# Designing a nanobody against a minor tail protein

The target was a minor tail protein, possibly a single domain of it.

Target sequence: MDEQIYVRSRRALHAVAELLIAGPQYRQHGTIRLRAVPQGFGGVQWPVSVVGAELVWEEGKAPLQGTYRELGQLAGVEAEAPKDVYKDTTGVDPDSVTDIDPEAARLVGDWFALGDKALRTFAPDVTPVLWPEHFDLSITIDEVNYGVSPGDSFHQGPYAYVGPWTPRTGDFWNAPFGAYRPHAEVNSDATLLEFFEQGRKALE

Starting nanobody, numbered sequentially like the target: EVQLVESGGGLVQAGGSLRLFCAASGFTFSDYIIAWLRQAPGKRREWVALIYLNGDAEYADSVKDRFTISRDNAKNTVSLQMNSLKPEDTAIYFCARMDGSRVNLWGQGTQVTVSS

Backbone model:
């Protein structure tokens, strides 16, 4: 997949999560926490989700096309980010066109689903949370953040990370926040789980 | 220097109350979500409460309706009012600075012990 198409699409999906899921959920229920679902992501207390390349709600579904406001109108929600809840919202105008490549949307959804499965296997007593500010799925245990991201300013493509609260040095610790692996290195149940286990073992 | 410092911990009888404080220095406090976490003996560290930039809060189910988190951006402090304390609330309590999903600053903690 063209990197520019992927990056454009993941940023637009981030705006969907913020404007159509986290914002409305926050206004109704007071939480911005999201979750992975099969092939996508959704609210923990909100019936709107992204599944594959579609917006899905209780009464229907639609392709991720048109403006964020138009998608919100179809789902019966006001497209607006959580206001004054966290500093760095996407800043996306709800009247902008979403412009999401469907294959990129499926990749992001599949990545969150794989991450959720690996994190739940790795730490079965901790529920992963998808956070809208950085659009990543993570857990925190024993002063370490473990997670997966569809990409950001640090790394434009999908990646997994291990981020101890206390800085570490050594070959395993290849990022400013700890350790990361691009998706190509950890794109299976076994390889992703092994990366998280390597992180835990390196911190023992 | 950039730091968080907890205070207000101590020994209290079950049913009692305590107020914890977290003082922040060295960063723009009003830009961050602040959380309280706790670690009971032999348990993993767990979140207790968090407070958004606008002062709205979330609570773990185990403390909801008993604990209240608040922030004072002018004084760079967060507090945790803990009422109706139970022996299960015995833990070291930490405040933490969040950056998205990631905690990237925390204090040394303050001990709370609830006697039965």
């Amino acid at each position: 997949m063209d990197e520019q198409i992927y990056v454009r699409s993941r940023r637009a999906l981030h705006a969907v999560a913020e404007l159509l899921i986290a914002g409305p959920q926050y206004r109704q229920h007071g939480t911005i926490r999201l979750r992975a679902v099969p092939q996508g992501f959704g609210g923990v207390q909100w019936p709107v989700s992204v599944v594959g390349a579609e917006l899905v709600w209780e009464e229907g579904k639609a392709p991720l096309q048109g403006t964020y406001r138009e998608l919100g109108q179809l789902a019966g929600v006001e497209a607006e980010a959580p206001k004054d809840v966290y500093k760095d919202t996407t800043g996306v105008d709800p009247d902008s066109v979403t412009d999401i490549d469907p294959e990129a949307a499926r990749l992001v959804g599949d990545w969150f689903a794989l991450g959720d499965k690996a994190l739940r296997t790795f730490a079965p007593d901790v529920t992963p949370v998808l956070w809208p500010e950085h659009f990543d799925l993570s857990i925190t245990i024993d002063e370490v953040n473990y997670g997966v991201s569809p990409g950001d300013s640090f790394h434009q493509g999908p990646y997994a990370y291990v981020g101890p609260w206390t800085p570490r040095t050594g070959d395993f610790w290849n990022a400013p926040f700890g350790a990361y692996r691009p998706h190509a290195e950890v794109n299976s149940d076994a390889t992703l789980l092994e990366f998280f286990e390597q992180g835990r073992k390196a911190l023992e | 220097e950039v730091q968080l410092v907890e205070s207000g911990g101590g020994l209290v009888q079950a049913g009692g109350s305590l107020r914890l404080f977290c003082a922040a220095s060295g960063f723009t406090f009003s830009d961050y979500i602040i959380a309280w976490l706790r670690q009971a003996p032999g348990k993993r560290r767990e979140w207790v409460a968090l407070i958004y930039l606008n002062g709205d809060a979330e609570y773990a189910d185990s403390v909801k309706d008993r604990f209240t988190i608040s922030r004072d951006n002018a004084k760079n402090t967060v507090s945790l009012q803990m009422n109706s304390l139970k022996p299960e609330d015995t833990a070291i309590y930490f405040c933490a600075r969040m950056d998205g999903s990631r905690v990237n600053l925390w204090g040394q903690g303050t001990q709370v012990t609830v006697s039965s």

All structures and binding effects here were computed rather than measured, and they could be mistaken.

## CDR1 and CDR3 around the target's E133

The first mutant changed the binder's G to S at position 100, in CDR3, and its interface was predicted to bind worse. The glycine backbone had hydrogen-bonded to the target's E133. The serine mutant could not be placed reliably, leaving the cause unclear. The starting design remained the running best.

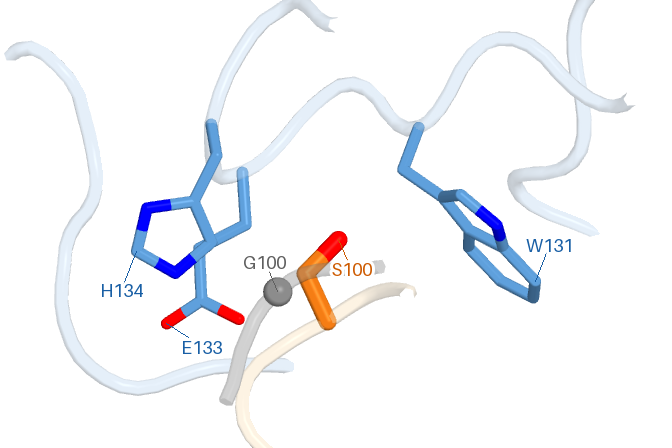
G to S at position 100 beside the target's W131, E133 and H134, with the old side chain gray, the new one orange and target residues blue. Here and below, any dashes link polar atoms that lie close in one sampled model; the description keeps to bonds found in a majority of the models.

With I to K at position 33, in CDR1, the binder was predicted to associate more readily than the running best. Isoleucine had only grazed the target's V85 and Y86. Lysine formed a salt bridge with the target's E133, and the binder's D99 no longer lay near that like charge. Better charge pairing probably explained the gain, and K33 was kept.

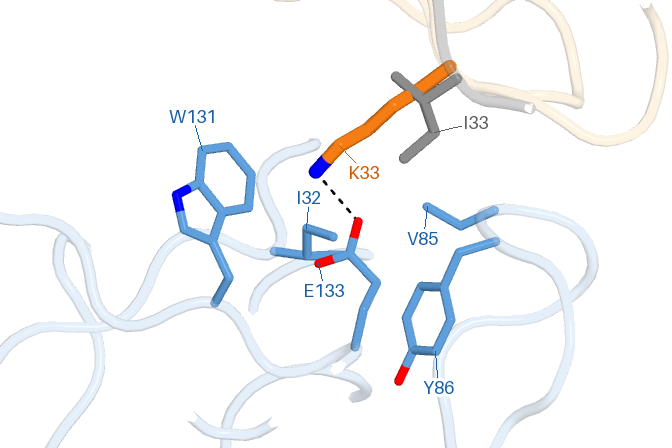
I to K at position 33, with the target's V85, Y86 and E133.

Made again with K33 present, G to S at position 100 was expected to strengthen the complex. Glycine now made little contact, whereas serine packed against the target's E133. The binder's R102 also gained packing on the target's W165, although a few contacts elsewhere disappeared. S100 was carried forward, showing that one replacement can fare differently in different surroundings.

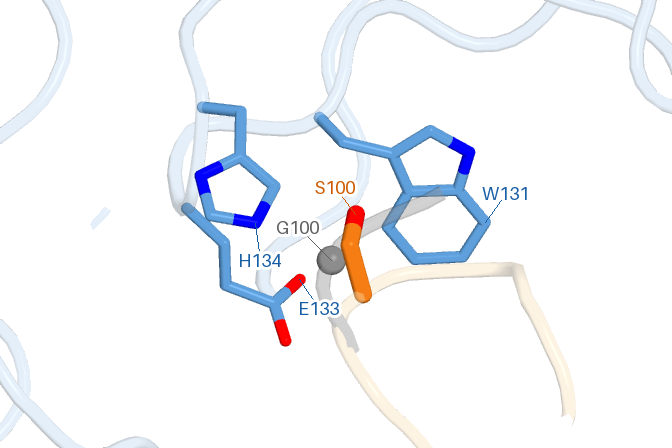
G to S at position 100, with the target's W131, E133 and H134.

## CDR3 and the neighboring CDR2 loop

The complex bearing R to A at position 102 was likely far looser than with the running best. Arginine had hydrogen-bonded to the target's backbone at P164 and F177 while lying against W165. Alanine, short and without a side-chain donor, only brushed the target, suggesting that arginine had anchored CDR3.

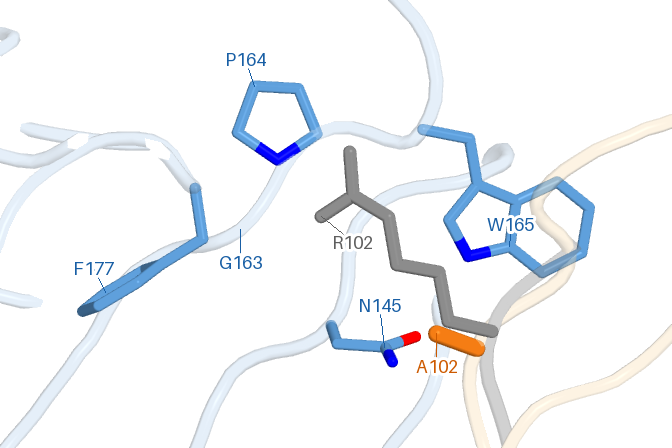
R to A at position 102, with the target's P164, W165 and F177.

For S to V at position 100, the takeaway was that predicted binding deteriorated. Valine kept the packing on the target's E133 and added W131 and H134, so extra contact was not enough. A branched, nonpolar group may have suited this acidic neighborhood less than a small hydroxyl.

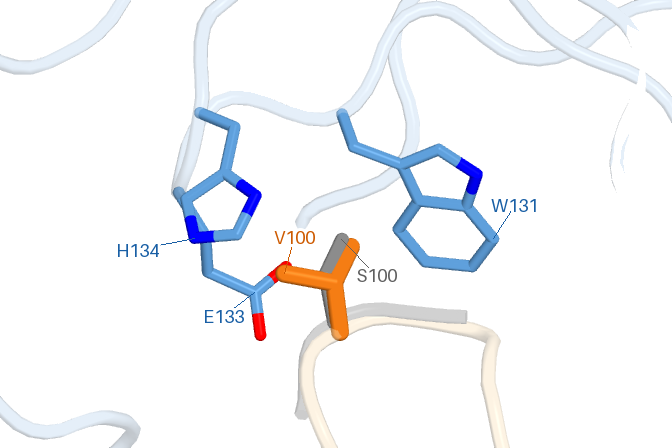
S to V at position 100, with the target's W131, E133 and H134.

With L to Y at position 53, in CDR2, the modelled interface bound far worse. Both residues rested on the target's V85, Y86 and K87, but the binder's D31 lost its packing on K87. The larger ring may have crowded this loop, though the contacts hardly explained so large a drop.

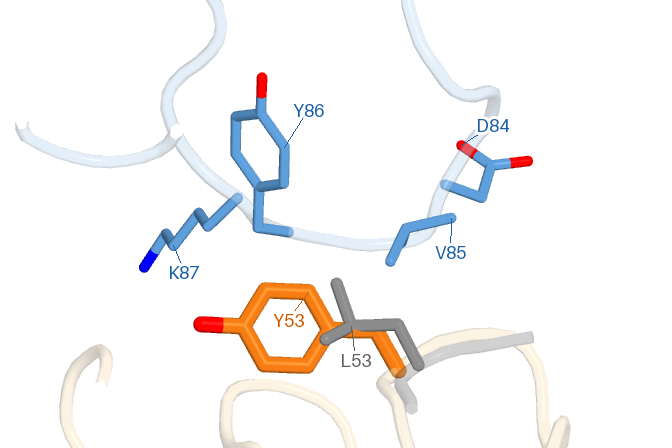
L to Y at position 53, with the target's V85, Y86 and K87.

The mutant with Y to E at position 52 was predicted to associate far less readily. Tyrosine had packed on the target's V85, and glutamate yielded no dependable binding arrangement. Putting a negative charge against a nonpolar side chain was a plausible cause.

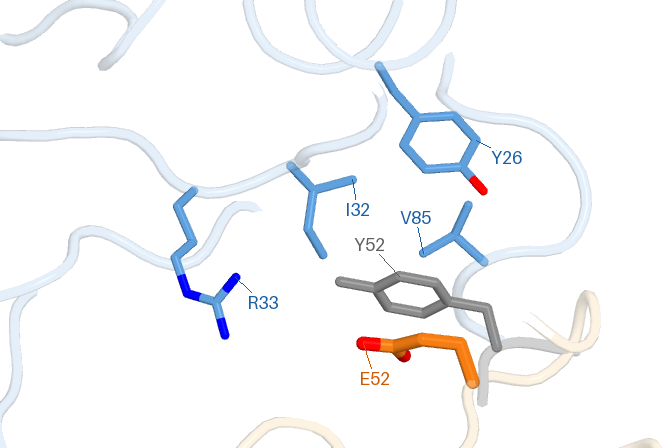
Y to E at position 52, with the target's Y26, I32 and V85.

Changing S to F at position 100 was expected to weaken the complex greatly. Phenylalanine touched the target's E133 and H134, but the binder's D99 lost its hydrogen bond to H134, and its S101 lost packing on the target's W131. The ring seemed to gain contact at its neighbors' expense.

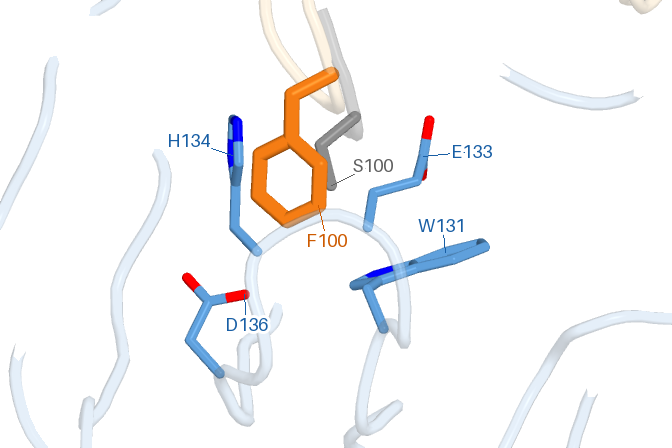
S to F at position 100, with the target's W131, E133 and H134.

## Paired positions in CDR2 and CDR3

The complex bearing both L to G at position 50 and S to N at position 101 was likely tighter than with the running best. Position 50, in CDR2, had no lasting target contact with either residue. Like serine, asparagine packed on the target's W131, but it added hydrogen bonds to S138 and N145, including one from its own backbone to N145. An amide both donates and accepts hydrogen bonds, which may have suited these polar strand residues, though neither replacement was tested alone. The binder's K33 lost its salt bridge, yet both replacements were carried forward.

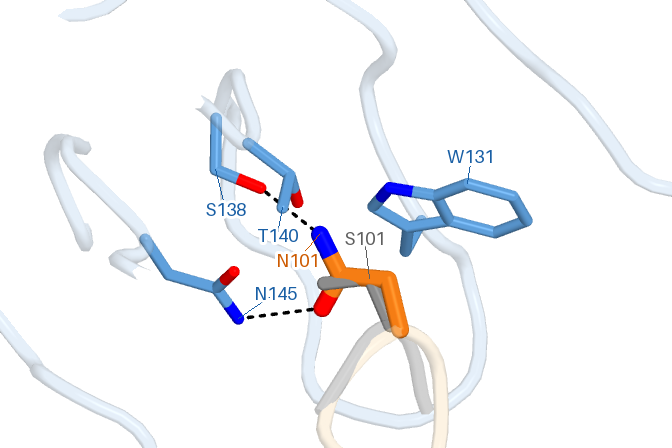
S to N at position 101, with the target's W131, S138 and N145.

For N to D at position 54 with D to S at position 99, predicted binding deteriorated sharply. Position 54 kept its hydrogen bond to the target's Y26 and its packing and backbone bond with D84. Position 99 still hydrogen-bonded to the target's H134, and only the binder's S100 lost packing on E133. These contacts explained little. Repulsion between the new aspartate and D84 was possible, but the two effects could not be separated.

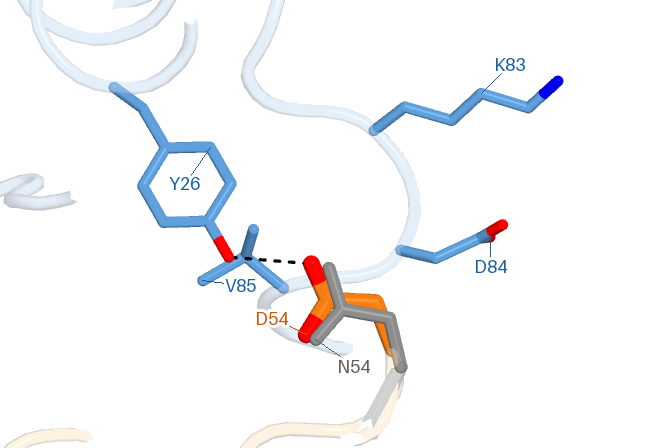
N to D at position 54, with the target's Y26 and D84.

With Y to R at position 52 and S to W at position 100, the interface was computed to bind worse. Arginine still lay against the target's V85 and added a salt bridge to E133, while tryptophan traded E133 for W131, H134 and D136. Despite some gains elsewhere, the binder's L53, D99 and N101 each lost a contact. The new side chains may have displaced interactions that mattered more.

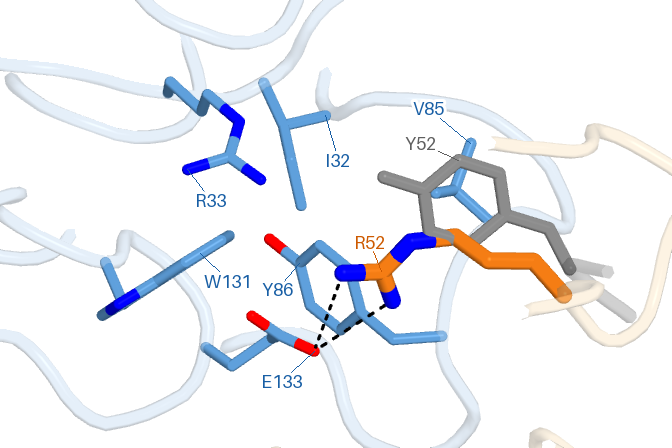
Y to R at position 52, with the target's V85 and E133.

The mutant combining N to H at position 54 and E to W at position 58 was predicted to associate far less readily. Histidine retained none of asparagine's steady contacts with the target's Y26 and D84, and glutamate's salt bridge to the target's R33 was gone. The binder sat differently, with tryptophan hydrogen-bonding to the target's backbone at W173 and A175 and packing along N174 to P176. These contacts apparently did not repay the losses.

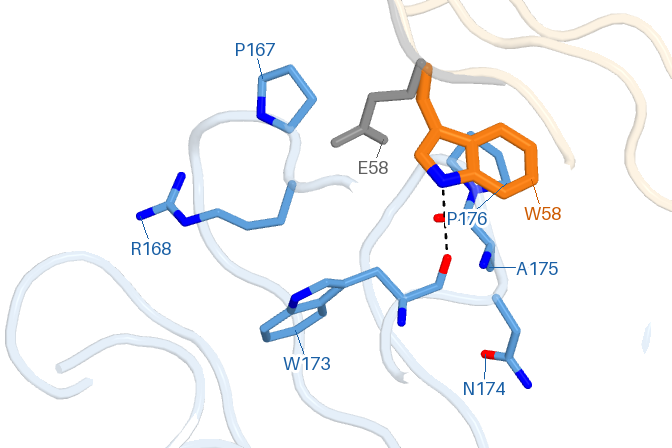
E to W at position 58, with the target's W173, N174, A175 and P176 and the old binder laid onto the new pose.

Together, L to H at position 53 and D to F at position 99 were expected to weaken the complex severely. Leucine had covered the target's V85 to K87, and aspartate had hydrogen-bonded to its H134. No trustworthy pose emerged, so either the more polar residue at 53 or the nonpolar ring at 99 could have been responsible.

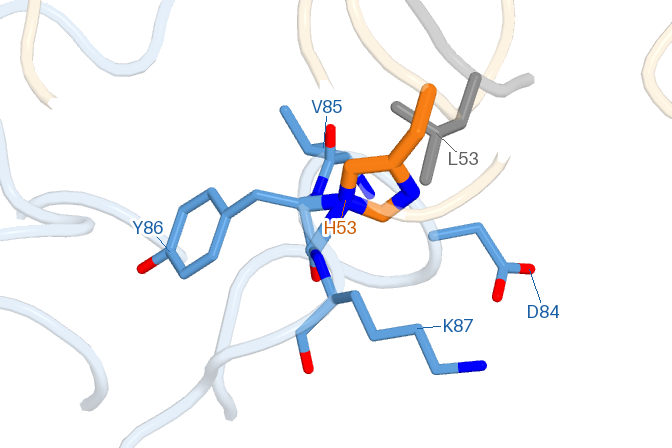
L to H at position 53, with the target's V85, Y86 and K87.

## CDR3 against the target's strands

The complex bearing N to E at position 101 was likely much looser. Glutamate still packed on the target's W131 but lost the hydrogen bonds to S138 and N145, and the binder's D99 and S100 lost their contacts too. Longer, negative and unable to donate through its side chain, glutamate probably could not stand in for the amide.

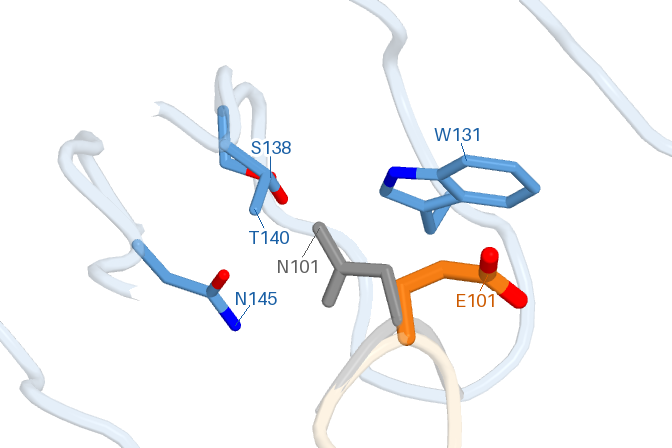
N to E at position 101, with the target's W131, S138 and N145.

With S to L at position 100 and R to K at position 102, predicted binding fell steeply. Leucine spread from the target's E133 onto I32 and W131, while the binder's L53 and D99 each lost a contact. Lysine kept the positive charge and the packing on the target's W165, but not the hydrogen bonds to the P164 and F177 backbone. As with alanine, this hinted that arginine's multiple donors mattered, although leucine may have shared the blame.

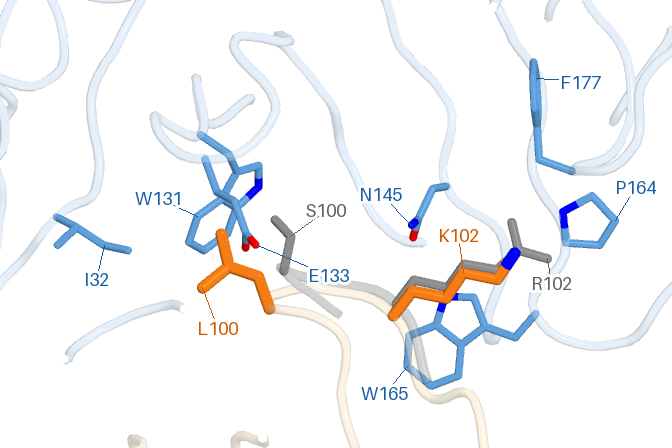
S to L at position 100 and R to K at position 102, with the target's W131, E133, P164, W165 and F177.

For Y to H at position 52 with N to R at position 101, the modelled interface bound worse. Histidine preserved packing on the target's V85. Arginine kept W131 and its backbone bond to the target's N145, but exchanged asparagine's side-chain bonds for hydrogen bonds to H134 and Y161 and a salt bridge to D136. Contacts also shifted at the target's K87, which lost its salt bridge with the binder's D31 and its packing with L53. Those losses may have outweighed the gains.

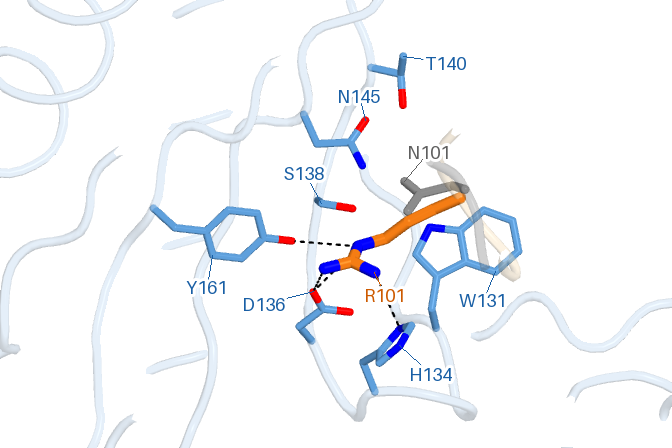
N to R at position 101, with the target's W131, H134, D136 and Y161.

## The whole interface

The best design carried I to K at position 33, L to G at position 50, G to S at position 100 and S to N at position 101. It was predicted to bind far better than the start, with a confidently modelled interface.

Final sequence: EVQLVESGGGLVQAGGSLRLFCAASGFTFSDYKIAWLRQAPGKRREWVAGIYLNGDAEYADSVKDRFTISRDNAKNTVSLQMNSLKPEDTAIYFCARMDSNRVNLWGQGTQVTVSS

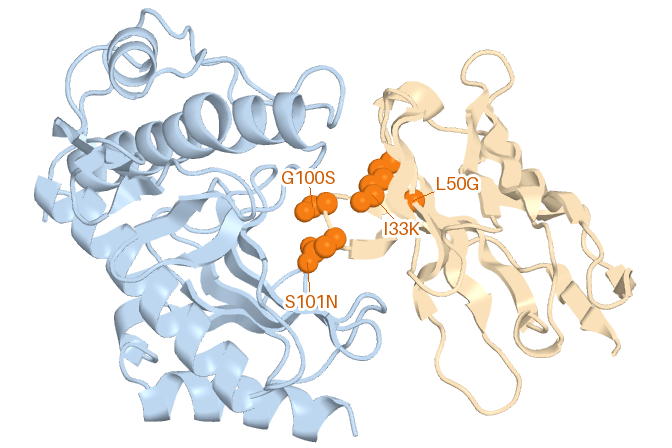
The final complex, with the target pale blue, the binder pale orange and side chains that differ from the start as orange spheres.

In CDR3, the predictions favored arginine at 102 to reach the target's backbone at P164 and F177, a neutral amide at 101 for its S138 and N145, and a small polar serine at 100 beside its E133. Serine helped only once the binder had K33, a favorable replacement whose salt bridge did not persist. Aspartate at 99 bonded to the target's H134 but was never varied alone.

In CDR2, they favored tyrosine at 52 and leucine at 53 against the target's V85 to K87 loop. Asparagine at 54, by the target's Y26 and D84, and glutamate at 58, by its R33, were supported only by paired replacements. Untested contacts surrounded these: the binder's D31, R44 and R45 paired with the target's K87, D142 and E143, respectively, and its V103 and W106 packed on the target's W165.

The predictions argued against larger nonpolar residues at 100, a ring at 53, acids at 52 or 101, and giving up arginine at 102. New contacts often failed to help when they came at the cost of established ones.